Design review of a minibinder against 4-hydroxy-tetrahydrodipicolinate synthase

The target, 4-hydroxy-tetrahydrodipicolinate synthase from Novosphingobium aromaticivorans: MFSGSIPALVTPFRDGAFDEKAFRRLVDWQIENGSSALVPCGTTGEASTLSNAEHHRVIEVCVEQAAGRVPVIAGCGSNDTMNALLHMNFSKKCGAQAALCVAPYYNRPSQAGIIAHFSYLAEHNDLPIVLYNVPGRTVTDILPETVCELAKRYPDKIIGIKDASGDLSRVTDHRMGIGKHFCQLSGDDELALPANAAGAVGCISVTANVAPRLCADFQAACAANDLEKARELNDKLYPLHYAMFEDASPGPVKYALSRVFADINEDLRLPMVPCNEAARKAVDAALVHAGLLELA

The starting design, a 74-residue minibinder: MSKKEKKDREKLLKKAKDMLEVYEAELEKETKKFNKGKANGDVTDEDEQEYENFKKWAERMIEITKEMIEELES

Co-folded model of the target and the binder:
């Protein structure tokens, strides 16, 4: 259902509020530069510090601005199953095409609990679900057999995974256990090349926020089985991938956007703060390396 | 419907009702703010368009939320 380069969109703020004008500009820019779908209100979108109303506003604005040009995969995950369902219900009615649902975090459910959580969501809403596994943030790991069980039980509802486990062997595990149709998207920019080689079809990307054309061209090269081109593009993007995490994300990517767009600031919500000087230097150097920032 | 399923449904219903109150309060607050600005001559064409966009959104969310509540109560 989804493939290619997909930004995990930042949520811009101004004077403590959602900066809708900046966000609409970013949506257009992403689409014009080859992004194949959009993810509002994911981790990079600071969903954890949005009120429910803000969360739904960002999703609605994203869908409205996209205007059917690309699908919207709305960030709907929560460690409270009913809250995740609430987000999915609003996202469906706003016109999102799928939900990105992170594994429940902090409360650390068992694999049986993970199955119960996603089974409930799949059974109580028609919006397709992309699972999001990111054990480094959640301390919850959706194991391959759990992914396979869910996808087999709900083949029309649990359609894919954003995998940020760092374990590339899982691409093959899922492929063998579910089939080639299961939509596998990398959640680690720096691992997207080998993930695509193993059968992933795209990346839900932090770097794509600031380098949408390059990330789109990279995914297109992977889809064409053009490894020489894919490696060349990966080399251009590689410093950006690391710079995005030189300090706590999404500080670095918001700083990078402020370097590219004069009217987009780097405002964050506590506990996130502007990135440190080392990250600012790494981002500037990476933008220059990628050809996205020119020093006159 | 099991006892657990009824309890889960009631929890979702409570969340939807809470969201309805939030949307209604936000619409009221922003409408009062806009009307005050208009009375003071402080509203630009851009401000008016932003308010109209917000109002359309809020009214849509209120409608969606009421529909969801009705479905959950039926």
């Amino acid at each position: 259902m989804f493939s290619g380069s997909i930004p995990a969109l930042v949520t811009p703020f101004r004077d403590g509020a959602f900066d809708e004008k900046a966000f609409r500009r970013l949506v257009d820019w992403q689409i014009e530069n080859g992004s194949s779908a959009l993810v509002p209100c994911g981790t990079t979108g600071e969903a954890s510090t949005l009120s429910n109303a803000e969360h739904h506003r960002v999703i609605e604005v994203c869908v409205e601005q996209a205007a059917g040009r690309v699908p919207v995969i709305a960030g709907c995950g929560s460690n409270d199953t009913m809250n995740a369902l609430l987000h999915m219900n609003f996202s469906k009615k706003c016109g999102a095409q799928a939900a990105l649902c992170v594994a429940p975090y902090y409360n650390r459910p068992s694999q049986a609990g993970i199955i119960a959580h996603f089974s409930y969501l799949a059974e109580h809403n028609d919006l397709p679900i992309v699972l999001y596994n990111v054990p480094g943030r959640t301390v919850t790991d959706i194991l391959p057999e759990t992914v396979c069980e869910l996808a087999k039980r709900y083949p029309d509802k649990i359609i894919g995974i954003k995998d940020a486990s760092g374990d590339l062997s899982r691409v093959t595990d899922h492929r063998m256990g579910i089939g080639k149709h299961f939509c596998q998207l990398s959640g680690d920019d720096e691992l997207a090349l080998p993930a695509n080689a193993a059968g992933a079809v795209g990346c839900i990307s932090v770097t794509a926020n600031v380098a949408p054309r390059l990330c789109a061209d990279f995914q297109a090269a992977c889809a064409a089985n053009d490894l020489e081109k894919a490696r060349e593009l990966n080399d251009k993007l590689y410093p950006l991938h690391y710079a995005m995490f030189e300090d706590a994300s999404p500080g670095p990517v918001k700083y990078a956007l402020s370097r590219v767009f004069a009217d987009i600031n780097e405002d964050l919500r506590l506990p996130m703060v502007p990135c440190n000087e080392a990250a600012r230097k790494a981002v500037d150097a990476a933008l220059v390396h990628a050809g996205l920032l020119e020093l006159a | 419907m099991s006892k657990k399923e009824k309890k889960d449904r009631e929890k979702l219903l409570k969340k939807a009702k809470d969201m309805l109150e939030v949307y209604e309060a936000e619409l009221e607050k922003e409408t009062k703010k806009f009307n005050k600005g208009k009375a003071n001559g402080d509203v630009t064409d851009e401000d008016e368009q932003e308010y109209e966009n917000f109002k359309k959104w809020a009214e849509r969310m209120i409608e969606i939320t009421k529909e969801m509540i009705e479905e959950l109560e039926s």

The site is a mostly helical surface where the target's nonpolar Met82, Leu85, Leu86 and Phe90 lie among charged residues, including Arg57, Glu60, Asp80 and Lys93. The binder meets it with two helices, the first bearing positions 8 to 26 and the second positions 46 to 71. All structures and binding changes described here are computed predictions, not experimental observations.

The first variant carries Asp8Asn, and the predicted verdict is stabilizing for binding. Both side chains rest against the target's Met82 and Tyr120, so the contacts do not explain the gain. A neutral amide may be easier than a carboxylate to shield from water beside these residues. Asn8 is carried forward.

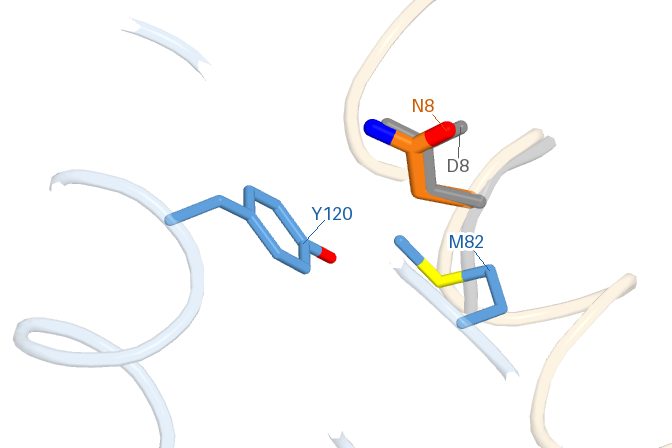
Asp8Asn, with the old side chain gray, the new one orange, and the target's Met82 and Tyr120 blue. Throughout, dashed lines are the polar contacts of just the one model drawn; some don't hold up in repeat predictions, and the text doesn't count them.

Leu12Gln against the running best gives a predicted advantage to the running best. Leucine lies against the target's Leu85 and Leu86. Glutamine keeps Leu85 and hydrogen-bonds to the target's Tyr120 but loses Leu86, which the binder's Met19 now reaches. The polar bond apparently does not repay the lost nonpolar packing, and Leu12 stays.

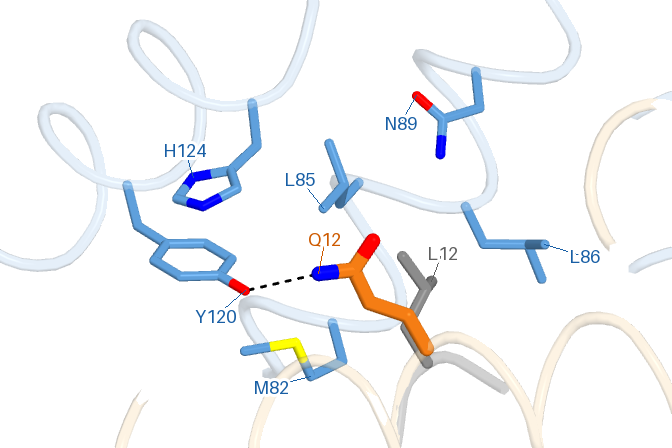
Leu12Gln among the target's Leu85, Leu86 and Tyr120.

With Met68Thr applied, binding is expected to be greatly reduced. Methionine extends from the second helix to the target's Asn89 and Phe90, whereas the variant cannot be placed on the target with confidence. Threonine is short, polar and branched near the backbone, so it probably cannot fill the same space. It is dropped.

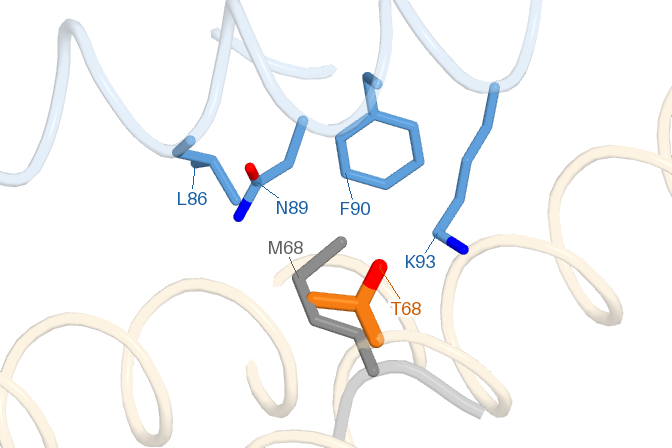
Met68Thr with the target's Leu86, Asn89, Phe90 and Lys93.

The next variant pairs Ala16Val with Thr65Ser, and the computed verdict is stabilizing. Binder position 16 only grazes the target's Leu86 before and after, while position 65 goes from packing against the target's Phe90 to brushing it. The binder's Met19 also gains contact with Leu86. Enlarging one side chain and trimming the other may let the helices settle differently, but neither can be credited alone. Both are carried forward.

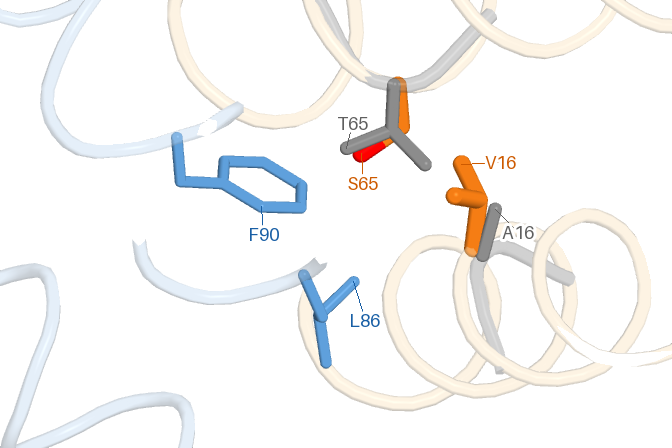
Ala16Val and Thr65Ser near the target's Leu86 and Phe90.

Leu12Tyr with Glu71Asp, set against the running best, is a predicted tie. Tyrosine keeps the target's Leu85 and Leu86, adds Met82 and hydrogen-bonds to Asn89. Meanwhile the shorter aspartate gives up Glu71's salt bridge to the target's Lys93, and the binder's Lys15 leaves Leu86. Gains and losses may cancel, and neither substitution is kept.

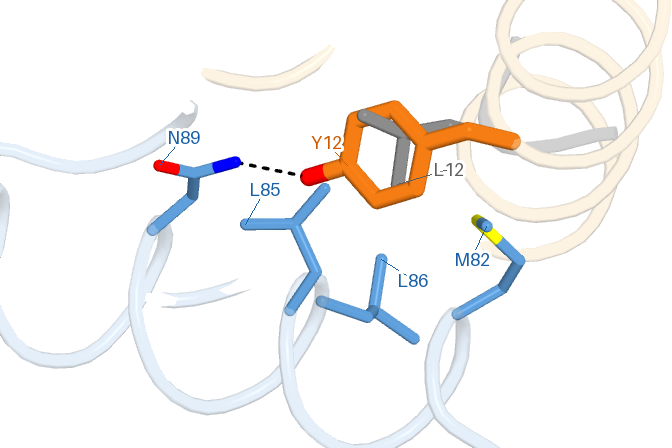
Leu12Tyr with the target's Met82, Leu85, Leu86 and Asn89.

With Met19Phe, modelled binding falls sharply. This first-helix methionine spans the target's Asn52, Ala53, Leu86 and Phe90, and no reliable complex emerges for the variant. Phenylalanine is also nonpolar, so the likely problem is shape: a rigid ring cannot bend into a space that suits a flexible chain. Met19 stays.

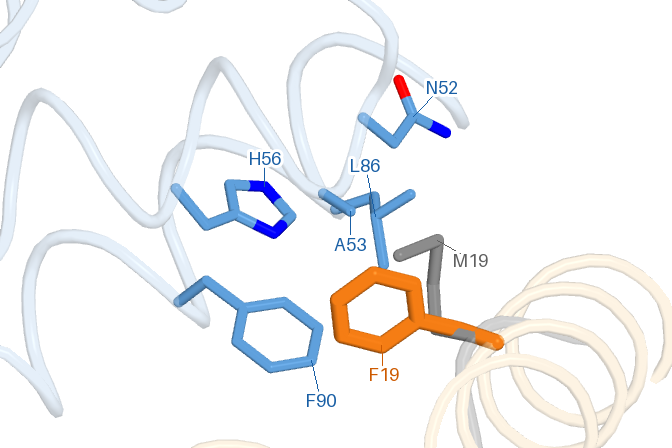
Met19Phe with the target's Asn52, Ala53, His56, Leu86 and Phe90.

For Ser65Val, the predicted verdict is strongly destabilizing. Serine lightly touches the target's Phe90, while valine makes no lasting target contact. The binder's Met19 also loses Phe90, and its Lys15 loses the target's Leu86. A bulkier side chain without the hydroxyl may disturb the surrounding packing, even from a position with little direct contact. Ser65 stays.

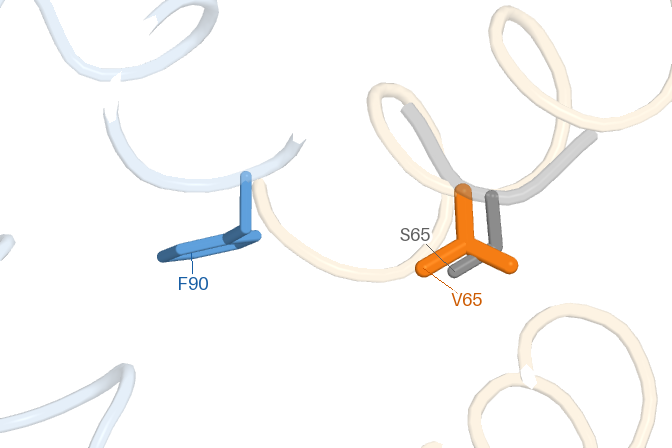
Ser65Val beside the target's Phe90.

Comparing Asn8Ala plus Trp57Asp with the running best, the computed advantage goes to the running best. Alanine only skims the target's Met82 and Tyr120. Tryptophan lies against the target's Arg57 and Glu60, whereas aspartate forms salt bridges with the target's Arg24 and Arg57 but sits near its like-charged Glu20 and Glu64. The binder's Met61 and Ile64 gain contacts, while its Lys15 loses the target's Asp80 and Asn83. Lost packing, repulsion or that broken bridge could each contribute, and the pair is dropped.

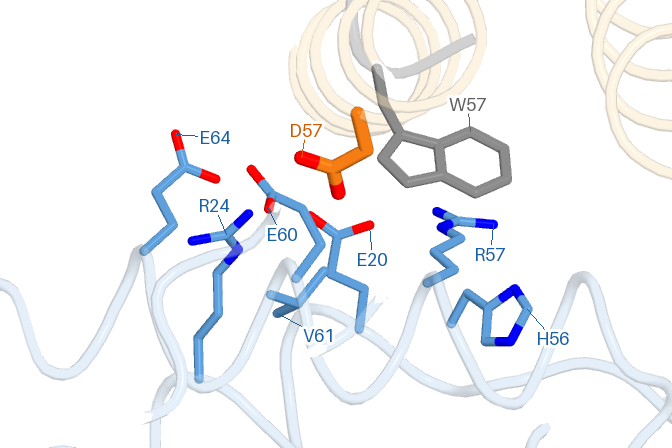
Trp57Asp among the target's Glu20, Arg24, Arg57, Glu60 and Glu64.

With Lys15Glu and Glu71Phe applied, binding is predicted to be much weaker. In the running best, Lys15 forms a salt bridge with the target's Asp80, and Glu71 with the target's Lys93. The variant has no dependable bound arrangement. Removing both charge pairs and putting an acid near Asp80 is a plausible cause, though the two effects cannot be separated. Neither substitution is kept.

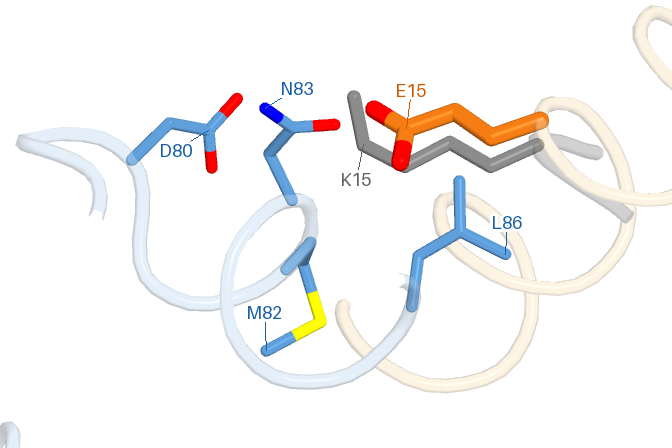
Lys15Glu with the target's Asp80, Met82, Asn83 and Leu86.

Arg60Gln receives a computed verdict of neutral for binding. The binder's arginine forms a salt bridge with the target's Glu60, which glutamine hardly reaches. That bridge seems to add little, perhaps because water competes for both charges. The running best is unchanged.

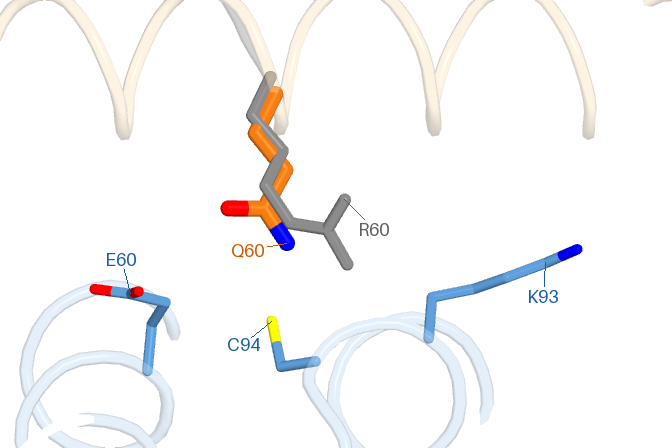
The binder's Arg60Gln with the target's Glu60, Lys93 and Cys94.

Arg60His with Met68Lys leaves a large predicted advantage to the running best. The original residues pair with the target's Glu60 and cover its Asn89 and Phe90, respectively, and the variant's placement is uncertain. Since binder position 60 tolerates glutamine, suspicion falls on a new positive charge near the target's Phe90 and Lys93, although histidine may contribute. Both are discarded.

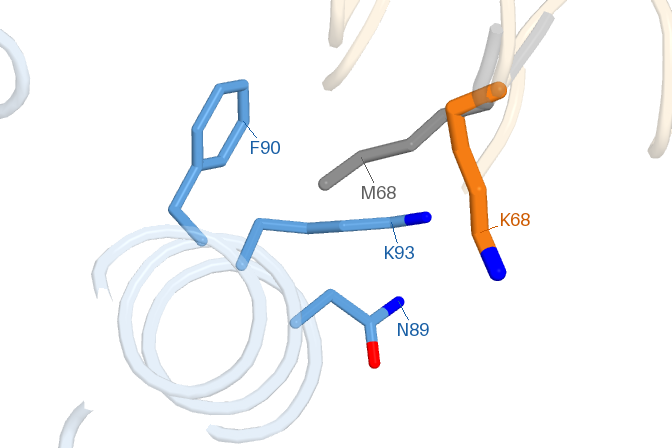
Met68Lys, overlaid on the earlier design's pose, with the target's Asn89, Phe90 and Lys93.

With Leu12Ala and Met19Glu together, expected binding drops steeply. The original side chains cover the target's Leu85, Leu86 and Phe90 between them, and the variant yields no trustworthy complex. Alanine removes nonpolar bulk and glutamate brings charge to a nonpolar patch, so either could be responsible. Leu12 and Met19 remain.

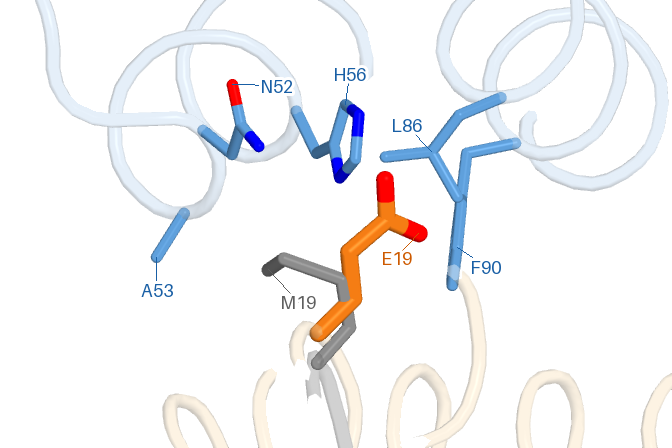
Met19Glu, overlaid on the earlier design's pose, with the target's Asn52, Ala53, Leu86 and Phe90.

For Asn8Arg with Glu26Tyr, the modelled verdict is destabilizing. Arginine keeps asparagine's contacts with the target's Met82 and Tyr120, while tyrosine loses glutamate's faint touch on the target's Ala53. The binder's Glu5 gains packing and a hydrogen bond with Tyr120. These contacts do not explain the decline, and the pair is dropped.

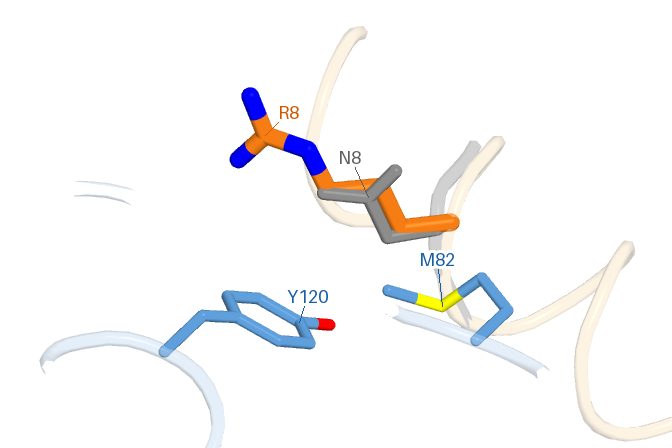
Asn8Arg beside the target's Met82 and Tyr120.

Lys15Arg plus Glu67Asn against the running best gives the running best the predicted advantage. Arginine preserves the bridge to the target's Asp80 and the packing on Met82 and Leu86, but loses Asn83. Asparagine gives up Glu67's bridge to the target's Lys93, and the binder's Glu71 loses its bridge there too. Leaving Lys93 unpaired may be the cost, though arginine could share the blame. Neither is kept.

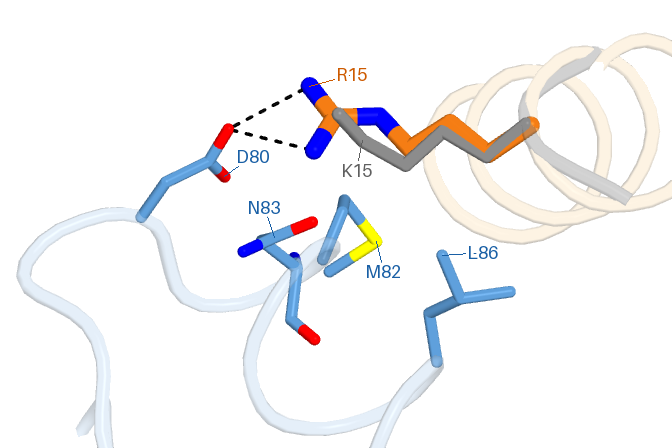
Lys15Arg with the target's Asp80, Met82, Asn83 and Leu86.

With Met68Leu applied, binding is predicted to be enhanced. Leucine retains the target's Asn89 and Phe90 and adds packing against Lys93, while the binder's Met61 shifts from the target's Cys94 to its Glu60. Unlike threonine or lysine, leucine is wholly nonpolar, and it may fill this space with less flexibility to lose than methionine. Leu68 is carried forward.

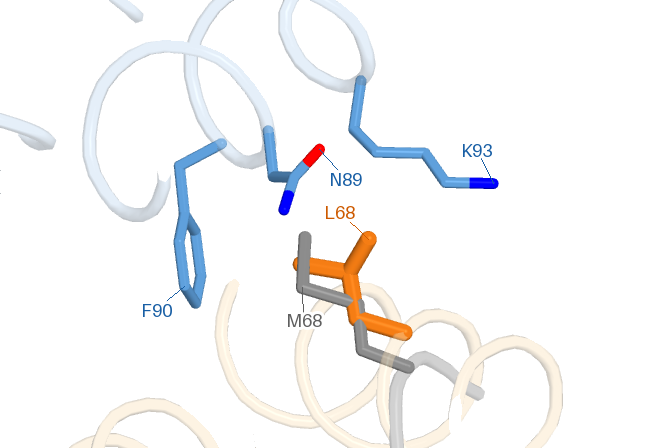
Met68Leu with the target's Asn89, Phe90 and Lys93.

For Arg60Pro, the predicted verdict is strongly destabilizing. Arginine pairs with the target's Glu60 and hydrogen-bonds to the backbone of its Lys93. Proline holds no steady contact, although the binder's Met19 and Met61 gain the target's His56. Because glutamine is tolerated here, the likelier cause is distortion of the second helix by proline, which lacks a backbone amide hydrogen. Arg60 stays.

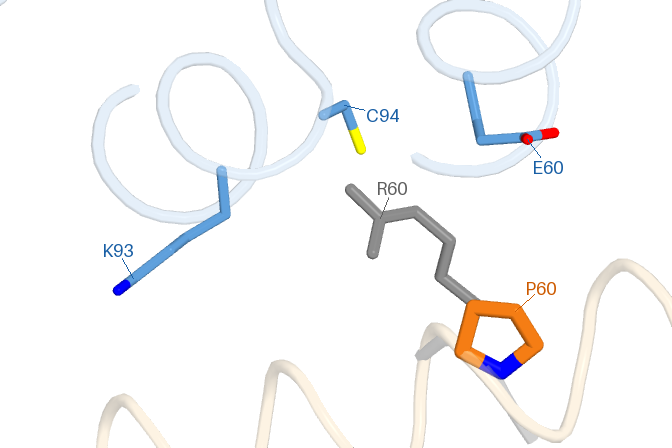
The binder's Arg60Pro with the target's Glu60, Lys93 and Cys94.

The overall best design combines Asp8Asn, Ala16Val, Thr65Ser and Met68Leu. Its interface is modelled with confidence, and it is predicted to bind far better than the start. Its sequence is: MSKKEKKNREKLLKKVKDMLEVYEAELEKETKKFNKGKANGDVTDEDEQEYENFKKWAERMIEISKELIEELES

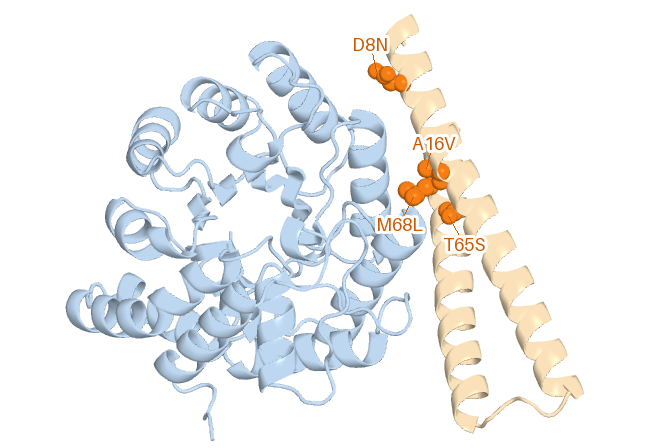
The final complex, with the target pale blue, the binder pale orange and the side chains that differ from the start as orange spheres.

The predictions favor a binder that covers the target's Leu85, Leu86 and Phe90 with closely fitting nonpolar side chains: leucine at binder position 12 (or possibly tyrosine), flexible methionine at 19 and leucine at 68. The binder's Tyr23 and Ile64 also lie against Phe90, though neither is varied. Neutral asparagine is preferred at 8, and small serine at 65 alongside valine at 16. Around this center, the favored design keeps Lys15 opposite the target's Asp80, Glu67 and Glu71 opposite its Lys93, and Trp57 across its Arg57 and Glu60, although the evidence for these comes only from paired substitutions.

The predictions argue against glutamine at binder position 12, phenylalanine at 19, valine at 65, threonine at 68 and proline at 60, where glutamine is acceptable. Less directly, they discourage charge at 19 or 68 and acids at 15 or 57, and they suggest that a new hydrogen bond or salt bridge need not make up for lost packing on this surface.